Designing a minibinder against dimethyladenosine transferase

The target is dimethyladenosine transferase from Actinomycetota.

Target sequence: MSSEKQISVSITVPFPRELIFSVLANPEVHTSFDGSGTVKDLVSGSILTDIGDVFKVKMQMWGFSYKIKNTVVEYEQDSLIAWSHMGKHRWRYKLSDTDTGTLITETFDWSYSVFPWLIELAGYPRSHPEQMKETLKRLVDYLEKL

Starting binder sequence: NKYIERLLPRAALMYRYISRLIRKYDNSDGDSEDHEDYLDAIKFYVMQFIAFLQFVESEIKKAQ

Folding the sequences together gives this model.
Amino acid sequence: MSSEKQISVSITVPFPRELIFSVLANPEVHTSFDGSGTVKDLVSGSILTDIGDVFKVKMQMWGFSYKIKNTVVEYEQDSLIAWSHMGKHRWRYKLSDTDTGTLITETFDWSYSVFPWLIELAGYPRSHPEQMKETLKRLVDYLEKL
Amino acid sequence: NKYIERLLPRAALMYRYISRLIRKYDNSDGDSEDHEDYLDAIKFYVMQFIAFLQFVESEIKKAQ
Repeated sequence: MSSEKQISVSITVPFPRELIFSVLANPEVHTSFDGSGTVKDLVSGSILTDIGDVFKVKMQMWGFSYKIKNTVVEYEQDSLIAWSHMGKHRWRYKLSDTDTGTLITETFDWSYSVFPWLIELAGYPRSHPEQMKETLKRLVDYLEKL
Repeated sequence: NKYIERLLPRAALMYRYISRLIRKYDNSDGDSEDHEDYLDAIKFYVMQFIAFLQFVESEIKKAQ
């Protein structure tokens, strides 16, 4: 068990890195594969091309509607993209070539979080892997339909 | 319960953070994107605060 504040799930898919990255870098389609059920709609943002690019999504929970401003914080074309919001934890996708396609690694990294102890007390490190696996499954389903 | 009492300073940290966001909101230009961003951050952290208080309630019930 790592002492780092991050968890990852991975899947190997028979698609080139460039295709997968183009989907991840397009905020318009993020709601199509969100495994948490809380992301509703893209409010603003275009194709992500570099660190500092922003996209906003509408969230709805417990009758509250609010917007999350996501900023790209890690970016390597076709290989790595991560974003963060006001909570400062990161969602990161890393793409690596394999003999049969691409290894997609999705990471939830709360080492930068404003209140890391809250994430840990809420049990998110334990509950997030299942949601992350669902996100990867939905991403694969989306890619298969292109 | 000493475990539950140690949770209260964490609530105070969250309260102070939300209070700082409210001051930034009050001080920002009402027409600016920053103004709306502060409001959304306030909503986000108020939701987190409510969730934390629900956790504390659960811990109080376990101690009974």

Every structure and binding outcome here is computed rather than measured.

Problem 1. On the binder's second helix, Lys43 rests on target Tyr66, Phe44 on target Tyr66, Ile68, His85, Met86 and Gly87, and Phe52 on target Trp117 and Leu118. How does Lys43→Leu + Phe44→Leu + Phe52→Trp compare with the start?

Solution. It scores below the start, which remains the running best. The variant cannot be placed reliably on the target. Leucine may underfill the space around position 44, but no replacement can be singled out.

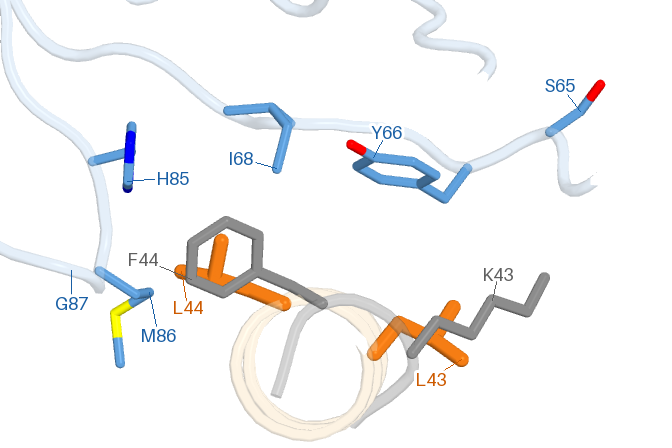
Phe44→Leu + Lys43→Leu near target Ser65, Tyr66, Ile68, His85, Met86 and Gly87, with old side chains gray, new ones orange and target residues blue. These views use one predicted model apiece and draw its polar contacts as dashes; some don't hold up in repeat predictions, and the text doesn't count them.

Problem 2. Binder Arg10, on the first helix, lies against target Trp117, while Ala51, on the second, grazes target Trp62. What does Arg10→Gly + Ala51→Phe do?

Solution. Computed binding is about level, and the running best stays. Gly10 hardly reaches target Trp117, whereas Phe51 settles against target Trp62, so a loss and a gain may cancel.

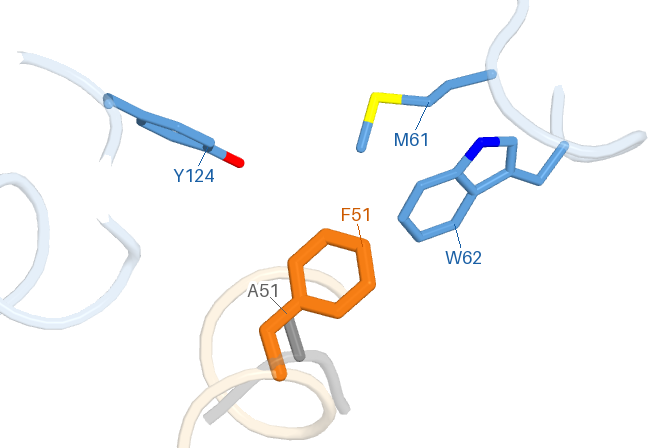
Ala51→Phe with target Met61, Trp62 and Tyr124.

Problem 3. Glu33, on the binder's second helix, forms a salt bridge with target Lys56. What follows from Glu33→Asp?

Solution. The variant scores about the same and is not kept. The shorter Asp33 makes no lasting target contact, which suggests that this bridge contributes little.

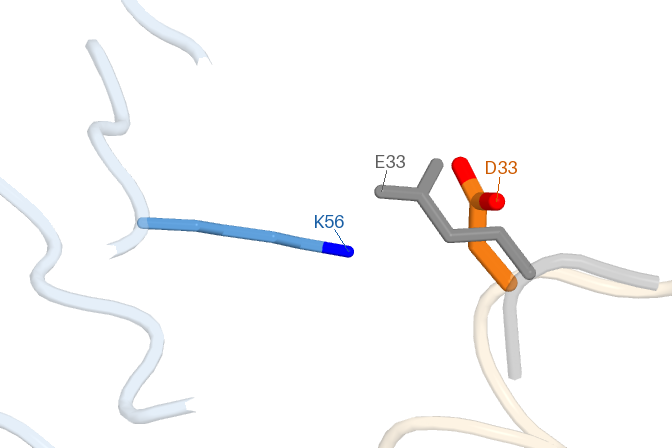
Glu33→Asp with target Lys56.

Problem 4. Binder Asp40 touches target Lys67 and hydrogen-bonds to its backbone. Along the same helix, Tyr45 does likewise with target Met86 and also meets target Val114 and Phe115, while Ile50 leans on target Trp62. How does Asp40→Trp + Tyr45→Ser + Ile50→Glu fare?

Solution. It brings a large predicted loss and is dropped. No dependable bound arrangement emerges. Giving up hydrogen bonds and making two hydrophobic contacts polar could both be costly, though their shares are unknown.

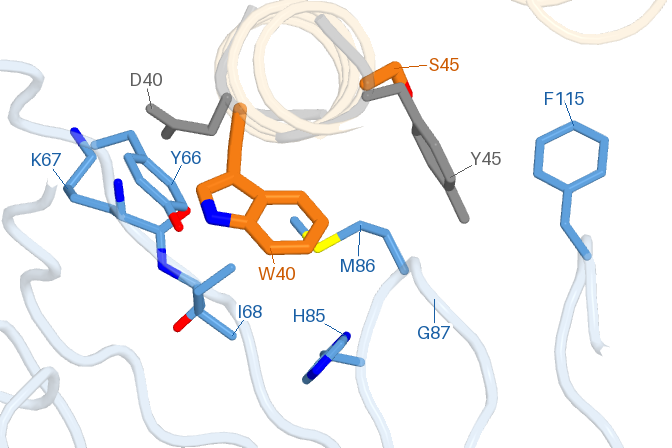
Asp40→Trp + Tyr45→Ser, overlaid on the earlier design's pose, with target Tyr66, Lys67, Ile68, His85, Met86, Gly87 and Phe115.

Problem 5. Binder Tyr45 sits among target Met86, Val114 and Phe115, hydrogen-bonded to the methionine's backbone. What happens with Tyr45→Phe, which removes the hydroxyl?

Solution. The modelled interface improves, giving a new running best. Phe45 keeps the same neighbors without the hydrogen bond. In this nonpolar patch, that bond probably fails to repay the cost of taking a hydroxyl out of water.

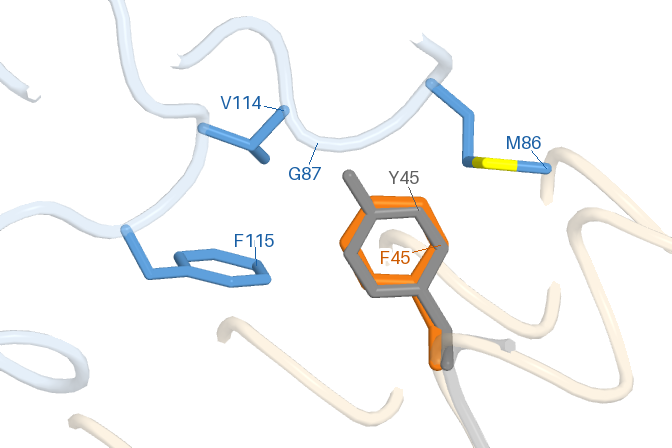
Tyr45→Phe with target Met86, Gly87, Val114 and Phe115.

Problem 6. Binder Leu13, on the first helix, brushes target Phe115. On the second, Ala41 touches target Met86, and Phe45 touches target Met86, Val114 and Phe115. What is the effect of Leu13→His + Ala41→Ile + Phe45→Val?

Solution. Computed binding goes down sharply, so the running best stands. The placement is too uncertain to read contacts from. Valine may be too short to replace the ring, and isoleucine may crowd position 41, but this step isolates neither.

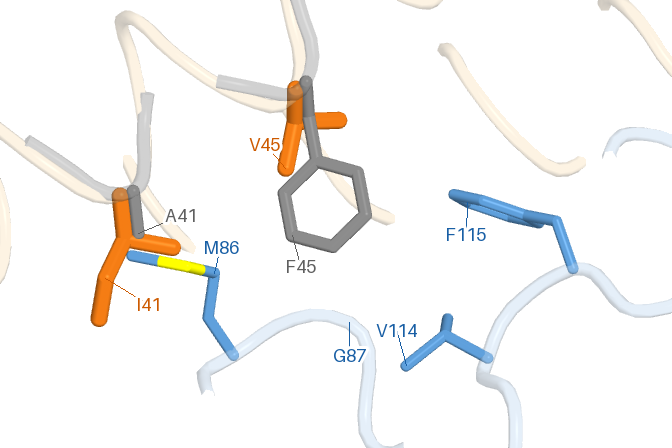
Phe45→Val + Ala41→Ile with target Met86, Gly87, Val114 and Phe115.

Problem 7. Binder Leu13 only skims target Phe115, and binder Phe44 lies against target Tyr66, His85, Met86 and Gly87. Where does Leu13→Glu + Phe44→Tyr rank?

Solution. It scores above the running best, and both replacements carry forward. Glu13 rests on target Phe115 and hydrogen-bonds to target Trp117, whose indole NH suits a carboxylate. Tyr44 keeps the old ring's neighbors and also reaches target Ile68. Either change could supply the gain.

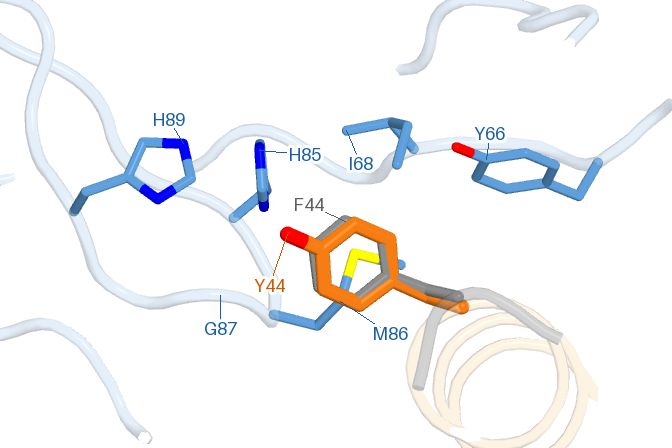
Phe44→Tyr with target Tyr66, Ile68, His85, Met86, Gly87 and His89.

Problem 8. Tyr17, on the binder's first helix, covers target Val114 and Phe115, and binder Glu33 pairs with target Lys56. What comes of Tyr17→Val + Glu33→Asp?

Solution. The pair is computed to be unfavorable and is set aside. Val17 reaches only target Phe115, and Asp33 loses the salt bridge. Since Glu33→Asp alone is neutral in step 3, the smaller side chain at 17 is the likelier cause.

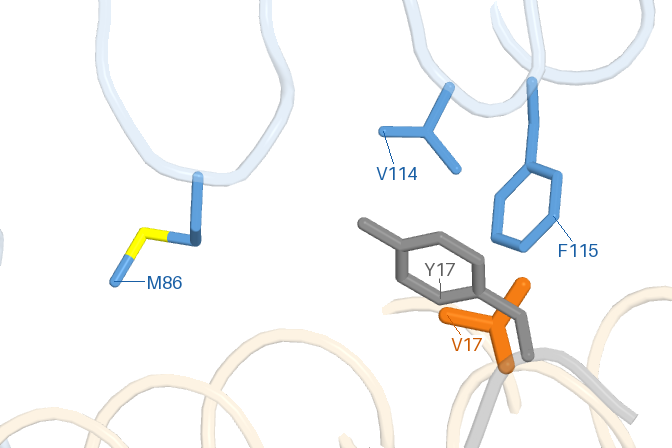
Tyr17→Val with target Met86, Val114 and Phe115.

Problem 9. Binder Arg10 lies on target Trp117. How does the interface respond to Arg10→Ile?

Solution. The modelled interface deteriorates greatly, and arginine stays. Ile10 still touches the tryptophan, but binder Glu13 loses its hydrogen bond to it, and binder Phe52 loses contact with target Trp117 and Leu121. The branched side chain may disturb how the indole fits among its other partners.

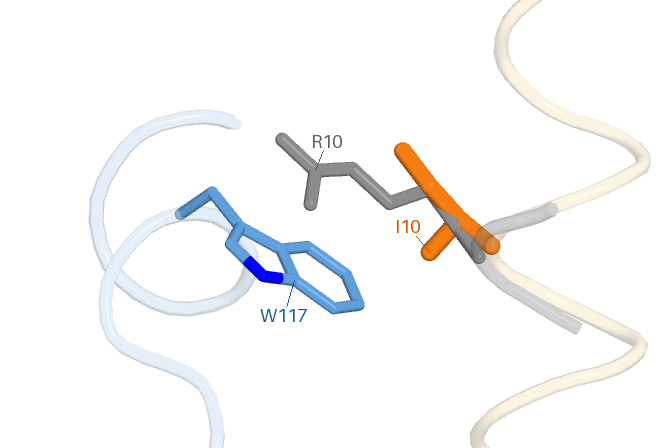
Arg10→Ile with target Trp117.

Problem 10. What if binder Arg10, beside target Trp117, becomes aromatic through Arg10→Phe?

Solution. The result is a predicted loss, and the running best is unchanged. Phe10 also lies on target Trp117, so the contacts do not explain it. Arginine's flexibility or a cation–π attraction may suit the indole better.

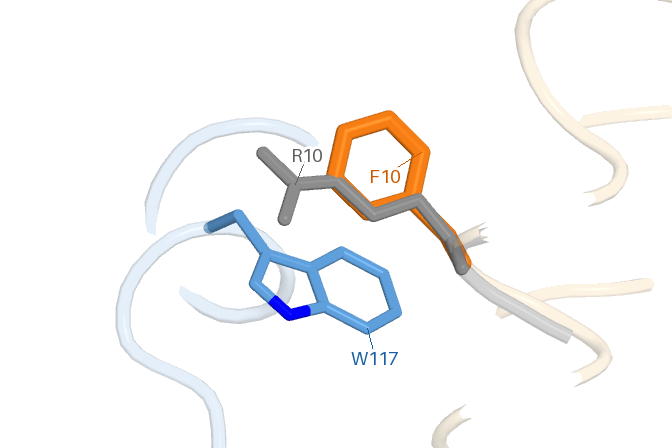
Arg10→Phe with target Trp117.

Problem 11. Binder Ala41 touches target Met86, while binder Tyr44 spans target Tyr66, Ile68, His85, Met86 and Gly87. What does Ala41→Phe + Tyr44→Gln yield?

Solution. It scores far below the running best and is discarded. Gln44 holds only target Tyr66 and Ile68, while Phe41 meets target Met86 and Gly87. Target Met86 gains binder Tyr38 but loses binder Phe45, binder Asp40 loses its hydrogen bond, and binder Met14 trades target Phe115 for Leu118. Moving the bulk from 44 to 41 seems to shift how both helices sit.

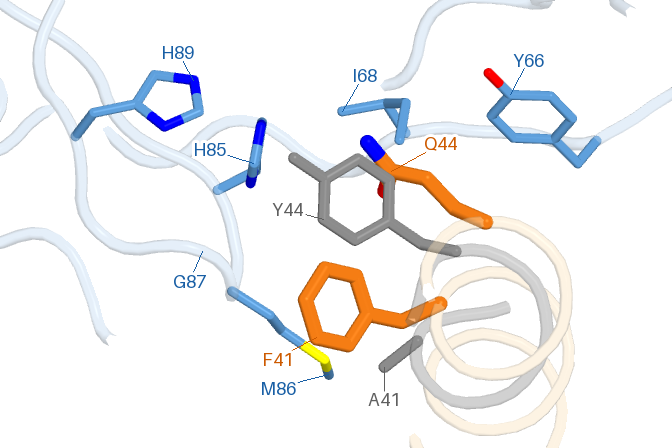
Tyr44→Gln + Ala41→Phe with target Tyr66, Ile68, His85, Met86, Gly87 and His89.

Problem 12. Binder Phe45 contacts the target's loop residues Met86, Val114 and Phe115. How does Phe45→Met compare?

Solution. Computed binding goes down steeply, so phenylalanine remains. Met45 misses target Val114, binder Tyr44 leaves target Gly87, and binder Gln48 leaves target Leu118. New contacts from binder Glu13, Met14 and Tyr17 to target Trp117, Leu118 and Met86, respectively, do not compensate. The site apparently prefers a broad, rigid ring to a flexible hydrophobic chain.

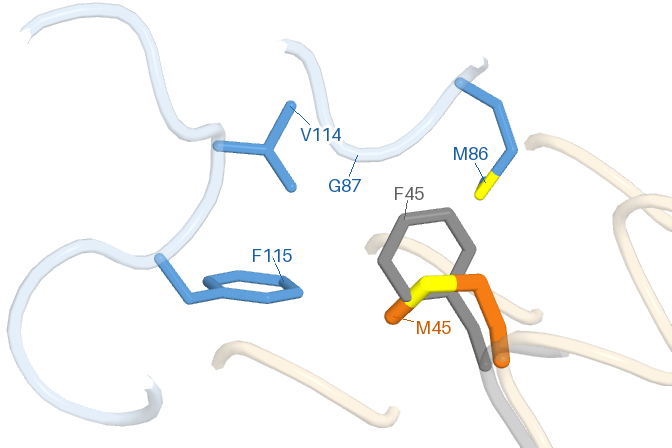
Phe45→Met with target Met86, Gly87, Val114 and Phe115.

Problem 13. Binder Tyr3, on the first helix, grazes target Leu121. On the second, Glu33 pairs with target Lys56, and Met47 lies on target Trp62, Phe64 and Tyr66. What results from Tyr3→Lys + Glu33→Asp + Met47→Pro?

Solution. This is a predicted gain, and all three enter the running best. Lys3 and Asp33 make no persistent target contact, Pro47 touches target Trp62 and Phe64, and binder Met14 gains target Leu118. Proline usually strains a helix, but a bend might improve the fit here. The contacts leave the cause unsettled.

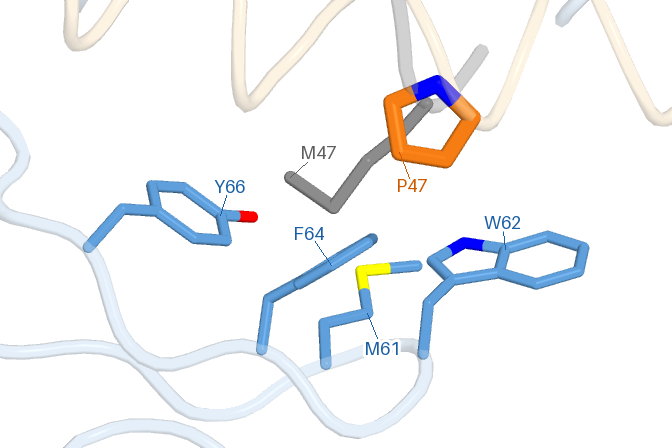
Met47→Pro with target Met61, Trp62, Phe64 and Tyr66.

Problem 14. Binder Gly30, in the loop, and Ala63, ending the second helix, have no stable target partners, while binder Phe45 meets target Met86, Val114 and Phe115. How does Gly30→Asp + Phe45→Trp + Ala63→Ser score?

Solution. It roughly ties with the running best and is not adopted. Asp30 and Ser63 remain unengaged. Trp45 exchanges target Met86 for Gly87 and keeps its other neighbors, while binder Gln48 loses target Leu118. A larger aromatic ring appears tolerated.

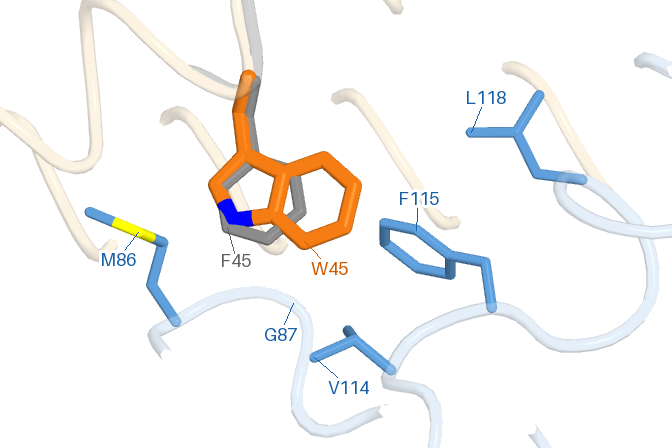
Phe45→Trp with target Met86, Gly87, Val114, Phe115 and Leu118.

Problem 15. Binder Arg10 touches target Trp117, and Met14, a helical turn away, touches target Phe115, Trp117 and Leu118. Binder Ala41 meets target Met86. What does Arg10→Lys + Met14→Phe + Ala41→Ser do?

Solution. The combination is computed to be unfavorable and is left behind. Lys10 and Ser41 keep the old partners, but Phe14 misses target Trp117. Poorer enclosure of that indole is plausible, although any of the three replacements could contribute.

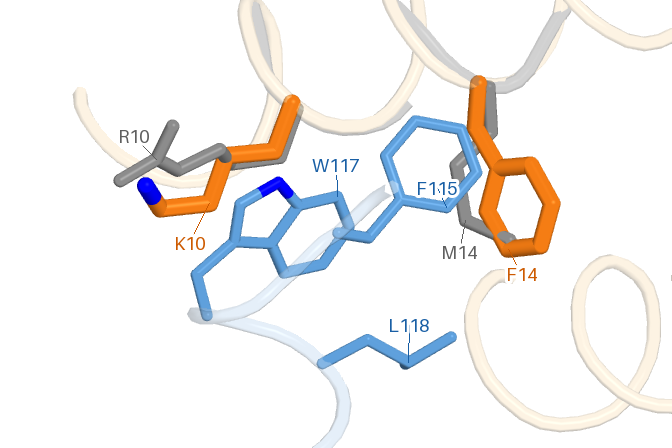
Met14→Phe + Arg10→Lys with target Phe115, Trp117 and Leu118.

Problem 16. Binder Glu13 touches target Phe115 and hydrogen-bonds to target Trp117, while Glu36, on the binder's second helix, forms a salt bridge with target Lys67. What happens with Glu13→Phe + Glu36→Asp?

Solution. The modelled interface deteriorates markedly, and the running best holds. Phe13 keeps target Phe115 but cannot make the hydrogen bond, Asp36 falls short of target Lys67, and binder Met14 loses target Leu118. The missing polar links probably matter, in unknown proportions.

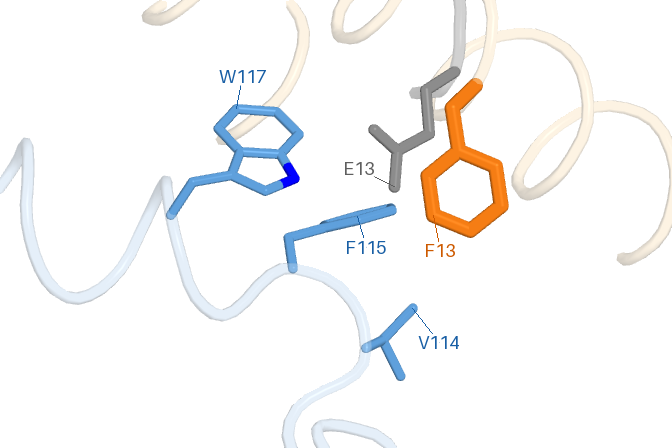
Glu13→Phe with target Val114, Phe115 and Trp117.

The best design overall comes from step 13 and carries Tyr3→Lys + Leu13→Glu + Glu33→Asp + Phe44→Tyr + Tyr45→Phe + Met47→Pro. It scores far above the start, with a confidently predicted interface.

Final binder sequence: NKKIERLLPRAAEMYRYISRLIRKYDNSDGDSDDHEDYLDAIKYFVPQFIAFLQFVESEIKKAQ

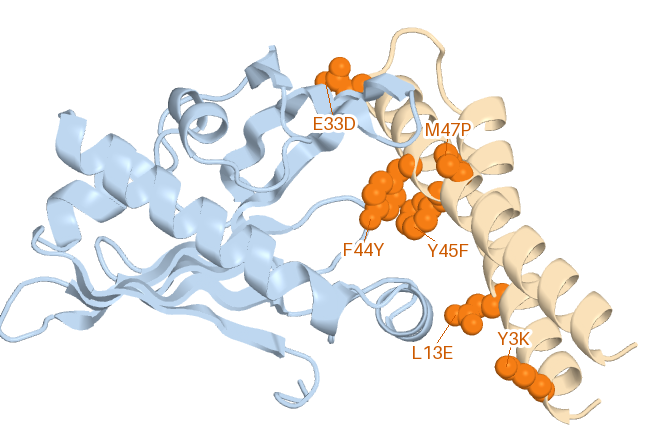
The whole final complex, with the target pale blue, the binder pale orange and side chains that differ from the start as orange spheres.

The predictions favor an aromatic center on the binder's second helix: Tyr44 reaching from target Tyr66 to the His85–Gly87 loop, and Phe45 against target Met86, Val114 and Phe115. Nearby, the best design keeps a small Ala41, sets Pro47 against target Trp62 and Phe64, and offers acidic Glu36, Asp37 and Asp40 to target Lys67 and Lys69, though none of these is tested alone. The salt bridge from binder position 33 appears dispensable.

They also favor surrounding target Trp117 with binder Arg10, a hydrogen-bond acceptor such as Glu13, and hydrophobic Met14 and Phe52, while binder Tyr17 covers target Val114 and Phe115. The clearest things to avoid are isoleucine or phenylalanine at 10, and methionine or, less severely, tyrosine at 45. Combined replacements also caution against small residues at 45, bulk at 41, losing the ring at 17 or 44, and removing the polar links from 13 and 36 together.